# Substitutions in an antibody Fv designed against human proactivator polypeptide

Target, from human proactivator polypeptide: AYVSDVYCEVCEFLVKEVTKLIDNNKTEKEILDAFDKMCSKLPKSLSEECQEVVDTYGSSILSILLEEVSPELVCSMLHLCSGTRHHHHHH

Starting Fv, with heavy and light chains each numbered sequentially: VH: QVQLQQSGAELVKPGASVKLSCTPSGFTSTRYFIQWVKQRPEQGLEWIGRIFLYNGRTKYDPKFQGKATITADTSSNTAYLQLSSLTSEDTAVYYCASQLEGDLVGLFLAYWGQGTTVTVSS VL: DIEMTQSPSSLGVSVGEKVTMSCKSSQNLFFLYYNKYPLAWYQQKPGQSPKLLIYWASTRASGVPDRFTGTGSGTDFTLTISSVKAEDLAVYYCQQGVFPYITFGAGTKLELK

Predicted structure:
Amino acid sequence: AYVSDVYCEVCEFLVKEVTKLIDNNKTEKEILDAFDKMCSKLPKSLSEECQEVVDTYGSSILSILLEEVSPELVCSMLHLCSGTRHHHHHH
Amino acid sequence: QVQLQQSGAELVKPGASVKLSCTPSGFTSTRYFIQWVKQRPEQGLEWIGRIFLYNGRTKYDPKFQGKATITADTSSNTAYLQLSSLTSEDTAVYYCASQLEGDLVGLFLAYWGQGTTVTVSS
Amino acid sequence: DIEMTQSPSSLGVSVGEKVTMSCKSSQNLFFLYYNKYPLAWYQQKPGQSPKLLIYWASTRASGVPDRFTGTGSGTDFTLTISSVKAEDLAVYYCQQGVFPYITFGAGTKLELK
Repeated sequence: AYVSDVYCEVCEFLVKEVTKLIDNNKTEKEILDAFDKMCSKLPKSLSEECQEVVDTYGSSILSILLEEVSPELVCSMLHLCSGTRHHHHHH
Repeated sequence: QVQLQQSGAELVKPGASVKLSCTPSGFTSTRYFIQWVKQRPEQGLEWIGRIFLYNGRTKYDPKFQGKATITADTSSNTAYLQLSSLTSEDTAVYYCASQLEGDLVGLFLAYWGQGTTVTVSS
Repeated sequence: DIEMTQSPSSLGVSVGEKVTMSCKSSQNLFFLYYNKYPLAWYQQKPGQSPKLLIYWASTRASGVPDRFTGTGSGTDFTLTISSVKAEDLAVYYCQQGVFPYITFGAGTKLELK
């Protein structure tokens, strides 16, 4: 097992949370400042990994989503998920 | 232009502590890391750890747990490296460094301070 | 931990020679999004701070001369200097940047014969 599975799960959660804030017309600053609250919604066992992802990639997640890239592509674009994980459900 | 200004050289006795500083300028936000790197005389580079200036969160190489403490002052954006219980093995140049600003950042060290020499003498 | 092994530890050269040096990682440094590897090279001249030369295995940093080329994939990476100049005398370090850790190689020292 490698670390990417945990970081992938965290990233997908964060993409969903950021998308909700964008849809609710939150500003970039409000979204960036909300990242720590997003991490508090995850189990304690994922807290450190969530904090590392938001610090390193939080701004990138927001920027990519503001460019209207499909949410399911963001985490593979950041090398936090493998590109094959989402194809199992559409065939 | 991004610059990282480090504090001056330190001559200290074994068993003492020292606190080194690194003050960045030219960044457009505080959402970036300051990394600390050790280099003993005629030795390679060792990553000590980092701090995210926006929120003060740190991460350390396990070899430096208990030896190094990284902090920051958010009002001045100055990062600090404190070294405790100094021995001759702590004699080294200590660099601070930071990554490129941007949305496609890897953990690459694009900006480096001038280094602070710490000499631990018996 | 990912270990980075550089070879040779030192290398004697004449001005104008082509030089290659190796950096090997203990694990594949695969990065899907960029089809690239999170691998950097640094130059450190005597008495100076390290300077970023190459990142993403093959991208030259701003201001780095064309004679410096990074190549490689998987676990094996190479820095090439096509025609060495006296100003290239330095220690060269590779570095992996696989999130969340940073690891340096031990360095390759480039000296005049």

All structures and binding changes described here are computed predictions, not laboratory measurements.

## Light Tyr33Trp/Phe99Ile

The binder with light Tyr33Trp/Phe99Ile is predicted to fall far short of the starting sequence, which remains the parent. Originally, light Tyr33 rests on target Met77, and light Phe99 on target Tyr7, Glu52, Val53, Thr56 and Tyr57. The variant cannot be placed reliably, so its contacts are unknown.

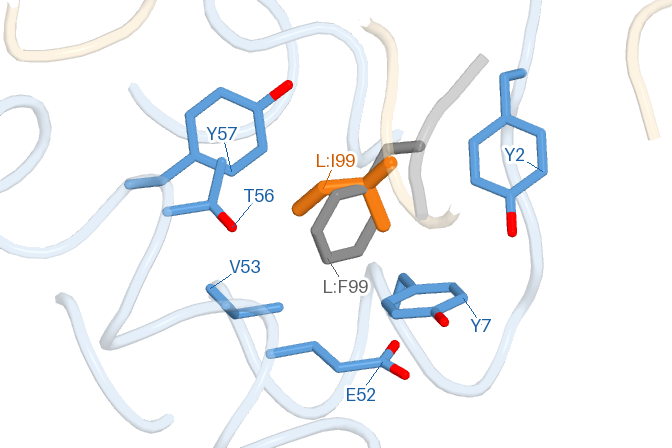
Light Phe99Ile, with the old side chain gray, the new one orange, and target residues including Tyr7, Val53 and Tyr57 blue. Only one of the repeated predictions is pictured each time, with dashes for its possible hydrogen bonds; the text follows the consensus of the predictions, so the two can differ.

## Heavy Asp103Lys, light Leu29Phe

The heavy Asp103Lys, light Leu29Phe variant performs better in the prediction and becomes the parent sequence. Neither original residue holds a steady contact. Light Phe29 now reaches target His79, while heavy Lys103 grazes target Ser60 and Ser63. Heavy Arg31 gains a salt bridge to target Asp33, and light Tyr33 a hydrogen bond to target Glu67. Both the added ring and the charge reversal near an acidic surface may contribute.

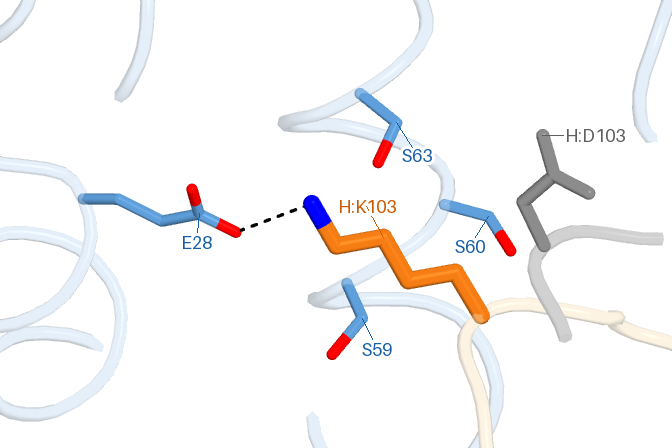
Heavy Asp103Lys with target Glu28, Ser59, Ser60 and Ser63.

## Heavy Asn55Thr/Leu104Gly, light Gly97Phe

The variant combining heavy Asn55Thr/Leu104Gly and light Gly97Phe is kept, as its predicted binding improves. Heavy Thr55 preserves the hydrogen bond to target Asp55, and heavy position 104 has no steady contact either way. Light Phe97 lies against target Thr56, which glycine did not reach, plausibly offsetting a lost hydrogen bond between heavy Arg31 and the target Leu32 backbone.

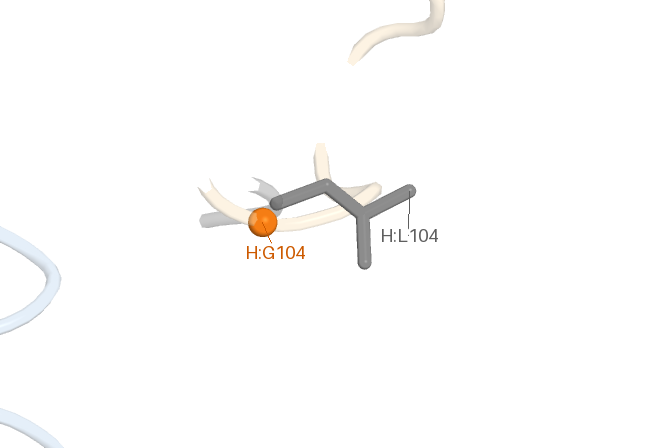
Heavy Leu104Gly, with no target residue close enough to draw.

## Heavy Gly102Leu, light Phe31Ile/Phe99Pro

Bearing heavy Gly102Leu and light Phe31Ile/Phe99Pro, the Fv is expected to bind less strongly and is set aside. Light Pro99 keeps only target Tyr57 from the broad patch phenylalanine covered. Light Ile31 retains target Leu78 but loses Tyr57 and His79, and heavy Leu102 adds no steady contact. Reduced packing is the likely cost.

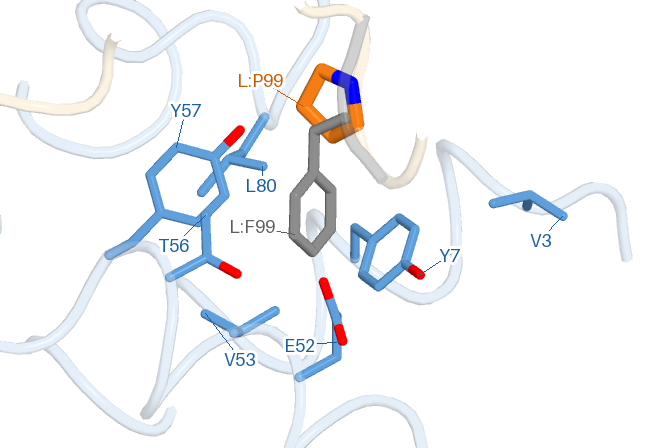
Light Phe99Pro with target Tyr7, Val53, Tyr57 and Leu80.

## Heavy Leu107Ile, light Phe99Ile

Once heavy Leu107Ile and light Phe99Ile are in the sequence, predicted affinity is higher, and both carry forward. Light Ile99 gives up target Thr56, which heavy Ile107 now brushes, but keeps the rest of its largely hydrophobic patch. The pose shifts: heavy Arg50 replaces heavy Lys59 in pairing with target Glu52, and light Lys36 and Pro38 engage target His79. Light Phe99Ile fared poorly alongside Tyr33Trp, suggesting that the tryptophan or the earlier background was responsible.

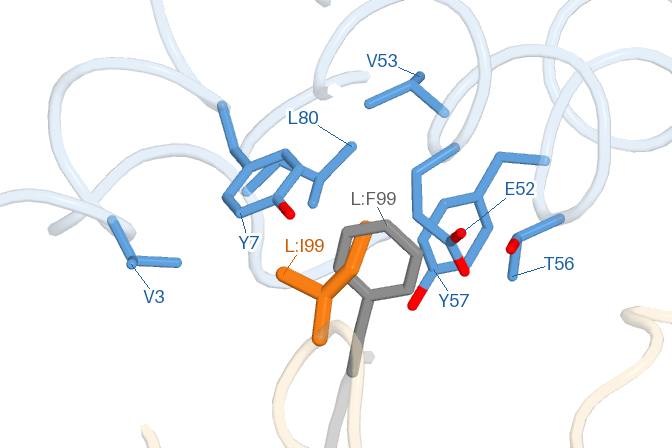
Light Phe99Ile with target Tyr7, Glu52, Val53, Tyr57 and Leu80.

## Heavy Arg31Tyr/Phe52Leu

The binder with heavy Arg31Tyr/Phe52Leu is predicted to underperform the parent sequence severely. Heavy Tyr31 contacts target Leu32, Phe35, Ser59 and the Val54 backbone, but forfeits the salt bridge to target Asp33. Heavy Leu52 still meets target Asp55, whose hydrogen bond to heavy Thr55 disappears. The new packing apparently cannot replace these polar interactions.

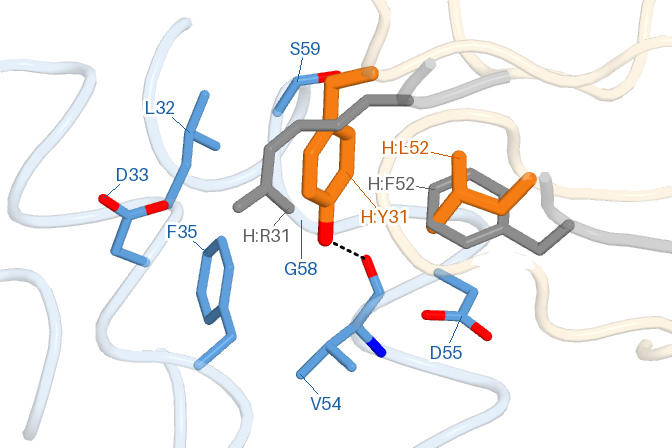
Heavy Arg31Tyr/Phe52Leu with target Leu32, Asp33, Phe35 and Asp55.

## Heavy Phe52Tyr, light Ile99Leu

The heavy Phe52Tyr, light Ile99Leu variant is computed to perform worse than the parent sequence. Heavy Tyr52 sits against target Asp55 as phenylalanine did. Light Leu99 gains target Thr56 but releases Glu52, Tyr57 and Leu80, so leucine's branching may fit this patch less well than isoleucine's.

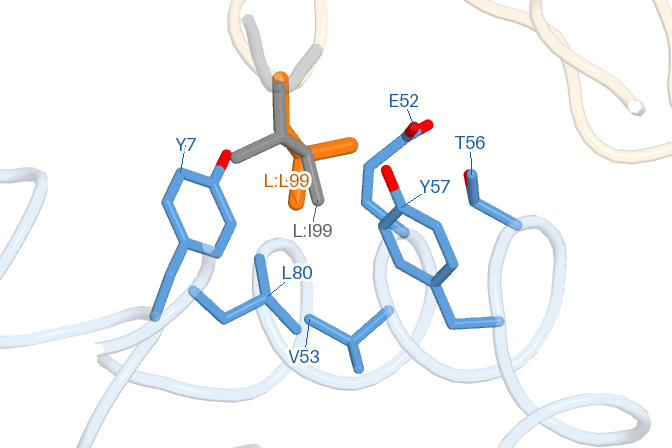
Light Ile99Leu with target Tyr7, Val53, Thr56 and Tyr57.

## Heavy Val105Ile, light Tyr34Trp/Ile99Tyr

The variant with heavy Val105Ile and light Tyr34Trp/Ile99Tyr is dropped for weaker predicted binding. Heavy Ile105 newly reaches target Thr56 and Tyr57, light Trp34 trades target Met77 for Ser60 and Leu78, and light Tyr99 trades target Glu52 and Val53 for Thr56. The pose shifts, perhaps to accommodate the bulk, separating heavy Arg50 from target Glu52, and light Lys36 and Pro38 from target His79.

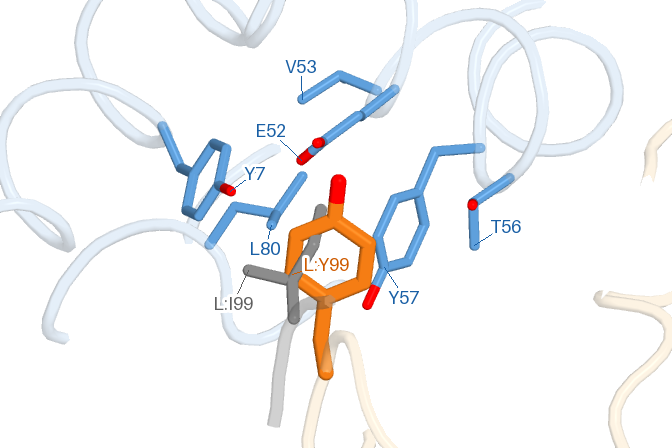
Light Ile99Tyr with target Tyr7, Thr56, Tyr57 and Leu80.

## Heavy Arg31Asn/Arg50Pro, light Lys36Leu

Bearing heavy Arg31Asn/Arg50Pro and light Lys36Leu, the Fv is predicted to bind far less strongly. No dependable pose emerges. Neutral replacements cannot form the arginines' salt bridges to target Asp33 and Glu52, and proline may distort its strand. The fate of the backbone hydrogen bond linking light Lys36 to target His79 is unknown.

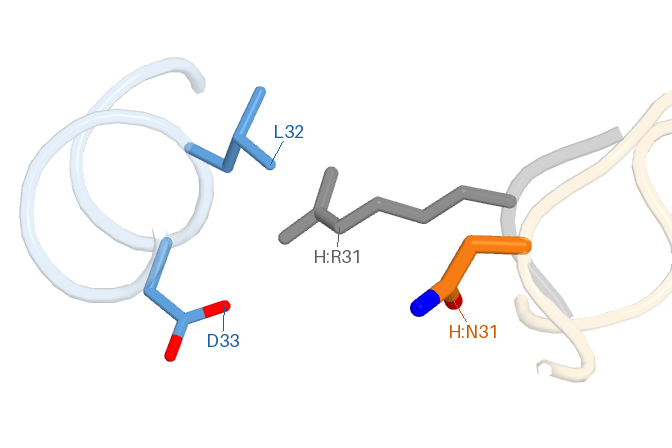
Heavy Arg31Asn, superimposed on the parent pose, with target Leu32 and Asp33.

## Heavy Phe52His, light Phe31Ile

With heavy Phe52His and light Phe31Ile in place, computed affinity is much lower. Heavy His52 stays against target Asp55, and light Ile31 exchanges a marginal contact with target Thr84 for packing on Leu78. These local changes explain little. The accompanying pose shift may matter more, costing contacts from heavy Arg31, heavy Phe33 and light Lys36 to target Leu32, Thr56 and His79, respectively.

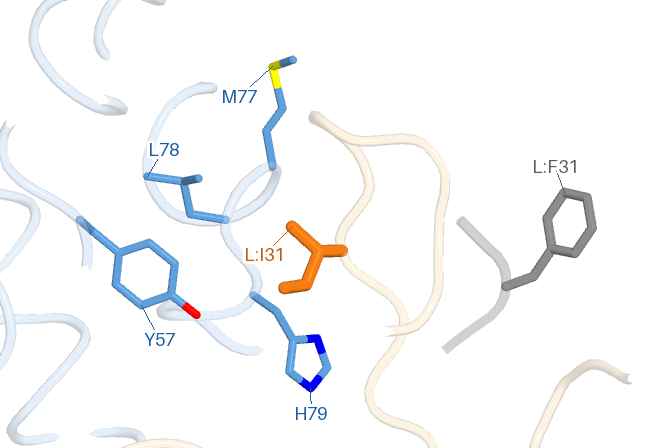
Light Phe31Ile with target Tyr57, Met77, Leu78 and His79, the parent superimposed on the new pose.

## Light Leu32Gln/Pro38Val

The binder with light Leu32Gln/Pro38Val is predicted to underperform the parent sequence. Both original residues press against target His79. Light Gln32 only skims target Ser76 and Met77, and light Val38 makes no lasting contact, suggesting that nonpolar packing around the histidine matters.

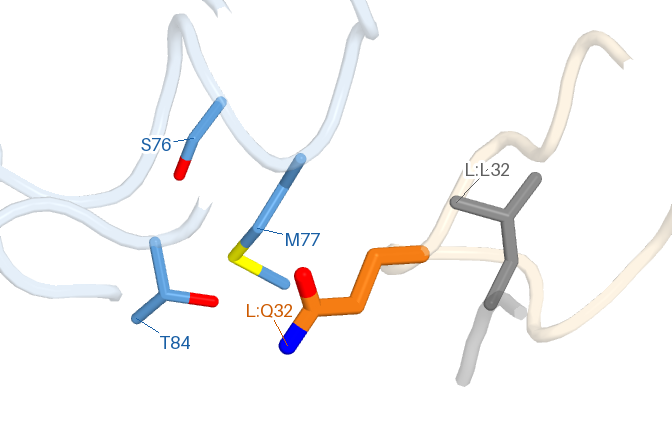
Light Leu32Gln with target Ser76, Met77 and Thr84, the parent superimposed on the new pose.

## Heavy Arg31Ser/Tyr54Phe, light Phe97Trp

The heavy Arg31Ser/Tyr54Phe, light Phe97Trp variant performs far worse than the parent sequence in the prediction. The heavy substitutions remove a charge and a hydroxyl near target Asp33, while the light one enlarges a ring seated on target Thr56 and Tyr57. The pose is too uncertain to show which matters.

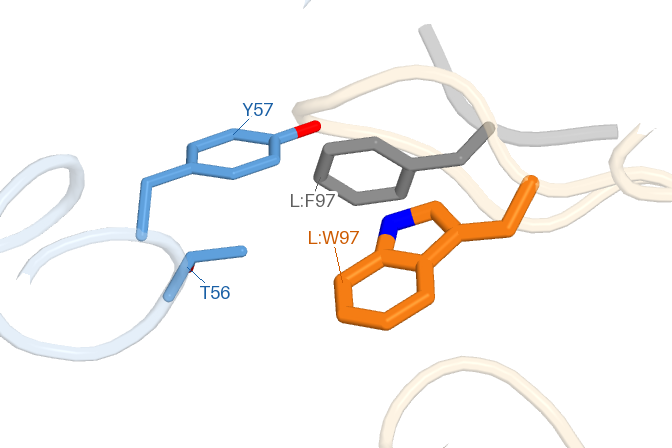
Light Phe97Trp with target Thr56 and Tyr57.

## Heavy Arg31Gly/Phe52Tyr/Thr55Lys

The heavy Arg31Gly/Phe52Tyr/Thr55Lys variant is discarded, as modelled binding weakens. Heavy Gly31 loses target Leu32 and Asp33, while heavy Tyr52 keeps target Asp55. Heavy Lys55 swaps a hydrogen bond to target Asp55 for a salt bridge to Asp36, which seems insufficient compensation.

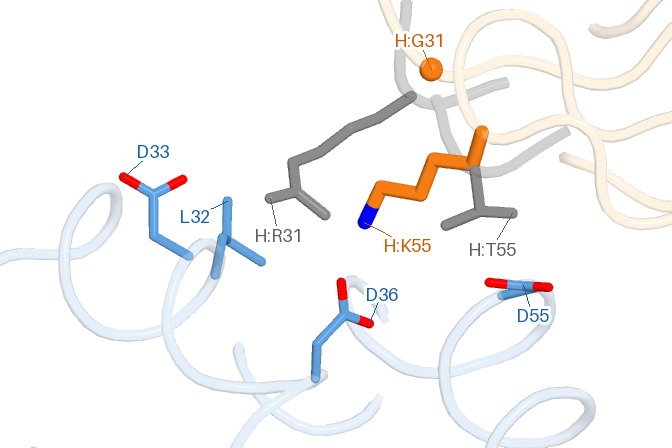
Heavy Arg31Gly/Thr55Lys with target Leu32, Asp33, Asp36 and Asp55.

## Heavy Arg57Asn, light Leu32Ile

Bearing heavy Arg57Asn and light Leu32Ile, the Fv is expected to bind less strongly. Heavy Asn57 keeps target Gln51, but offers only a hydrogen bond to target Asp55 where arginine formed salt bridges with Asp36 and Asp55. Light Ile32 loses target His79. Either loss could account for the decline.

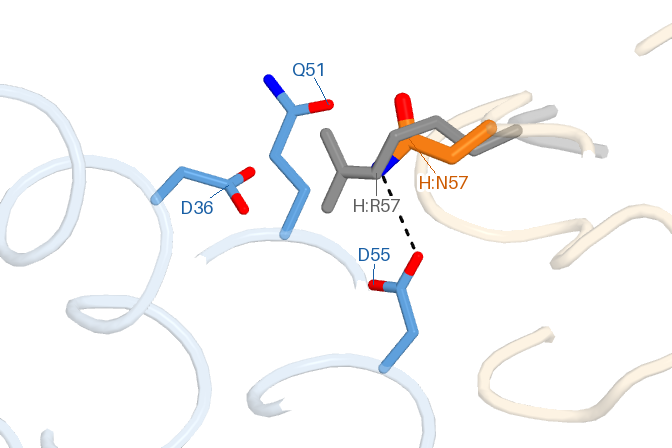
Heavy Arg57Asn with target Asp36, Gln51 and Asp55.

## Heavy Arg50Leu, light Phe31Tyr

Once heavy Arg50Leu and light Phe31Tyr are introduced, predicted affinity is lower. Heavy Leu50 leaves target Glu52 to pair with heavy Lys59. Light Tyr31, whose predecessor only grazed target Thr84, hydrogen-bonds to target Tyr57 and rests on Leu78 and His79. However, light Lys36 and Pro38 lose target His79, and light Phe97 loses target Tyr57, so the local gain may come at its neighbours' expense.

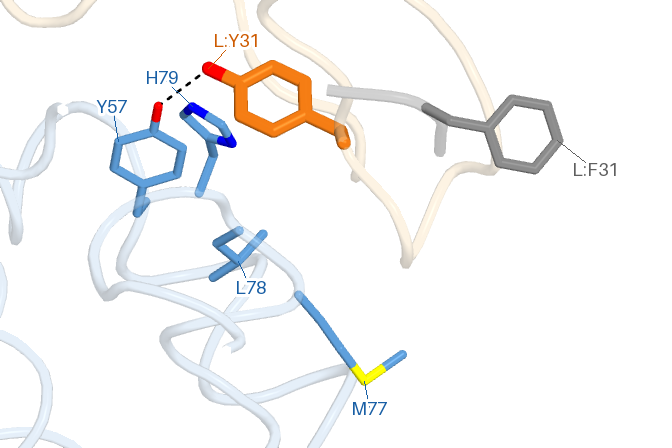
Light Phe31Tyr with target Tyr57, Leu78 and His79, the parent superimposed on the new pose.

## Heavy Asn55Thr/Asp103Lys/Leu104Gly/Leu107Ile, light Leu29Phe/Gly97Phe/Phe99Ile

The best design carries these substitutions and is predicted to bind far better than the start, with moderate confidence in its interface.

Final sequence: VH: QVQLQQSGAELVKPGASVKLSCTPSGFTSTRYFIQWVKQRPEQGLEWIGRIFLYTGRTKYDPKFQGKATITADTSSNTAYLQLSSLTSEDTAVYYCASQLEGKGVGIFLAYWGQGTTVTVSS VL: DIEMTQSPSSLGVSVGEKVTMSCKSSQNFFFLYYNKYPLAWYQQKPGQSPKLLIYWASTRASGVPDRFTGTGSGTDFTLTISSVKAEDLAVYYCQQFVIPYITFGAGTKLELK

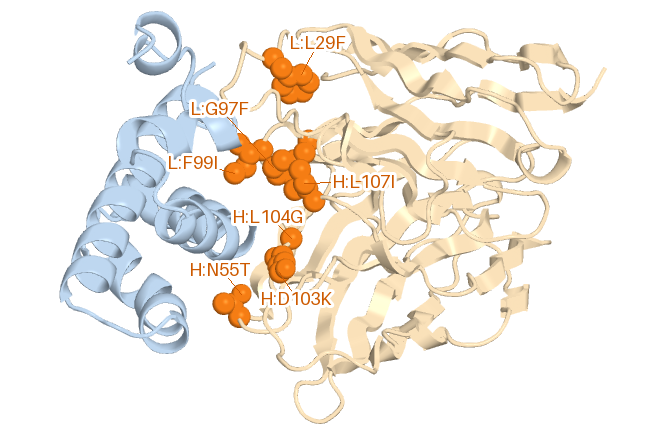
The final complex, with the target pale blue, the binder pale orange and side chains that differ from the start as orange spheres.

Because substitutions come in groups, preferences at single positions are inferences. On the heavy chain, the predictions favor arginines facing the target's acidic residues: Arg31 for target Asp33, Arg50 for target Glu52, and Arg57 for target Asp36 and Asp55. Heavy Phe33 and Phe52 supply aromatic packing around target Asp55, and heavy Thr55 a hydrogen bond.

On the light chain, they favor closely fitted hydrophobic side chains: Phe97 on target Thr56 and Tyr57, and β-branched Ile99 among target Tyr7, Val53, Tyr57 and Leu80. Light Phe29, Leu32 and Pro38 surround target His79, supported by a backbone hydrogen bond involving light Lys36, while light Tyr33 and Tyr34 cover target Met77.

The predictions disfavor variants that remove those arginines, replace heavy Phe52, put proline, leucine or tyrosine at light position 99, or enlarge light-chain contact rings to tryptophan. New contacts appear to be a poor trade when they displace the salt bridges or loosen the packing around target His79.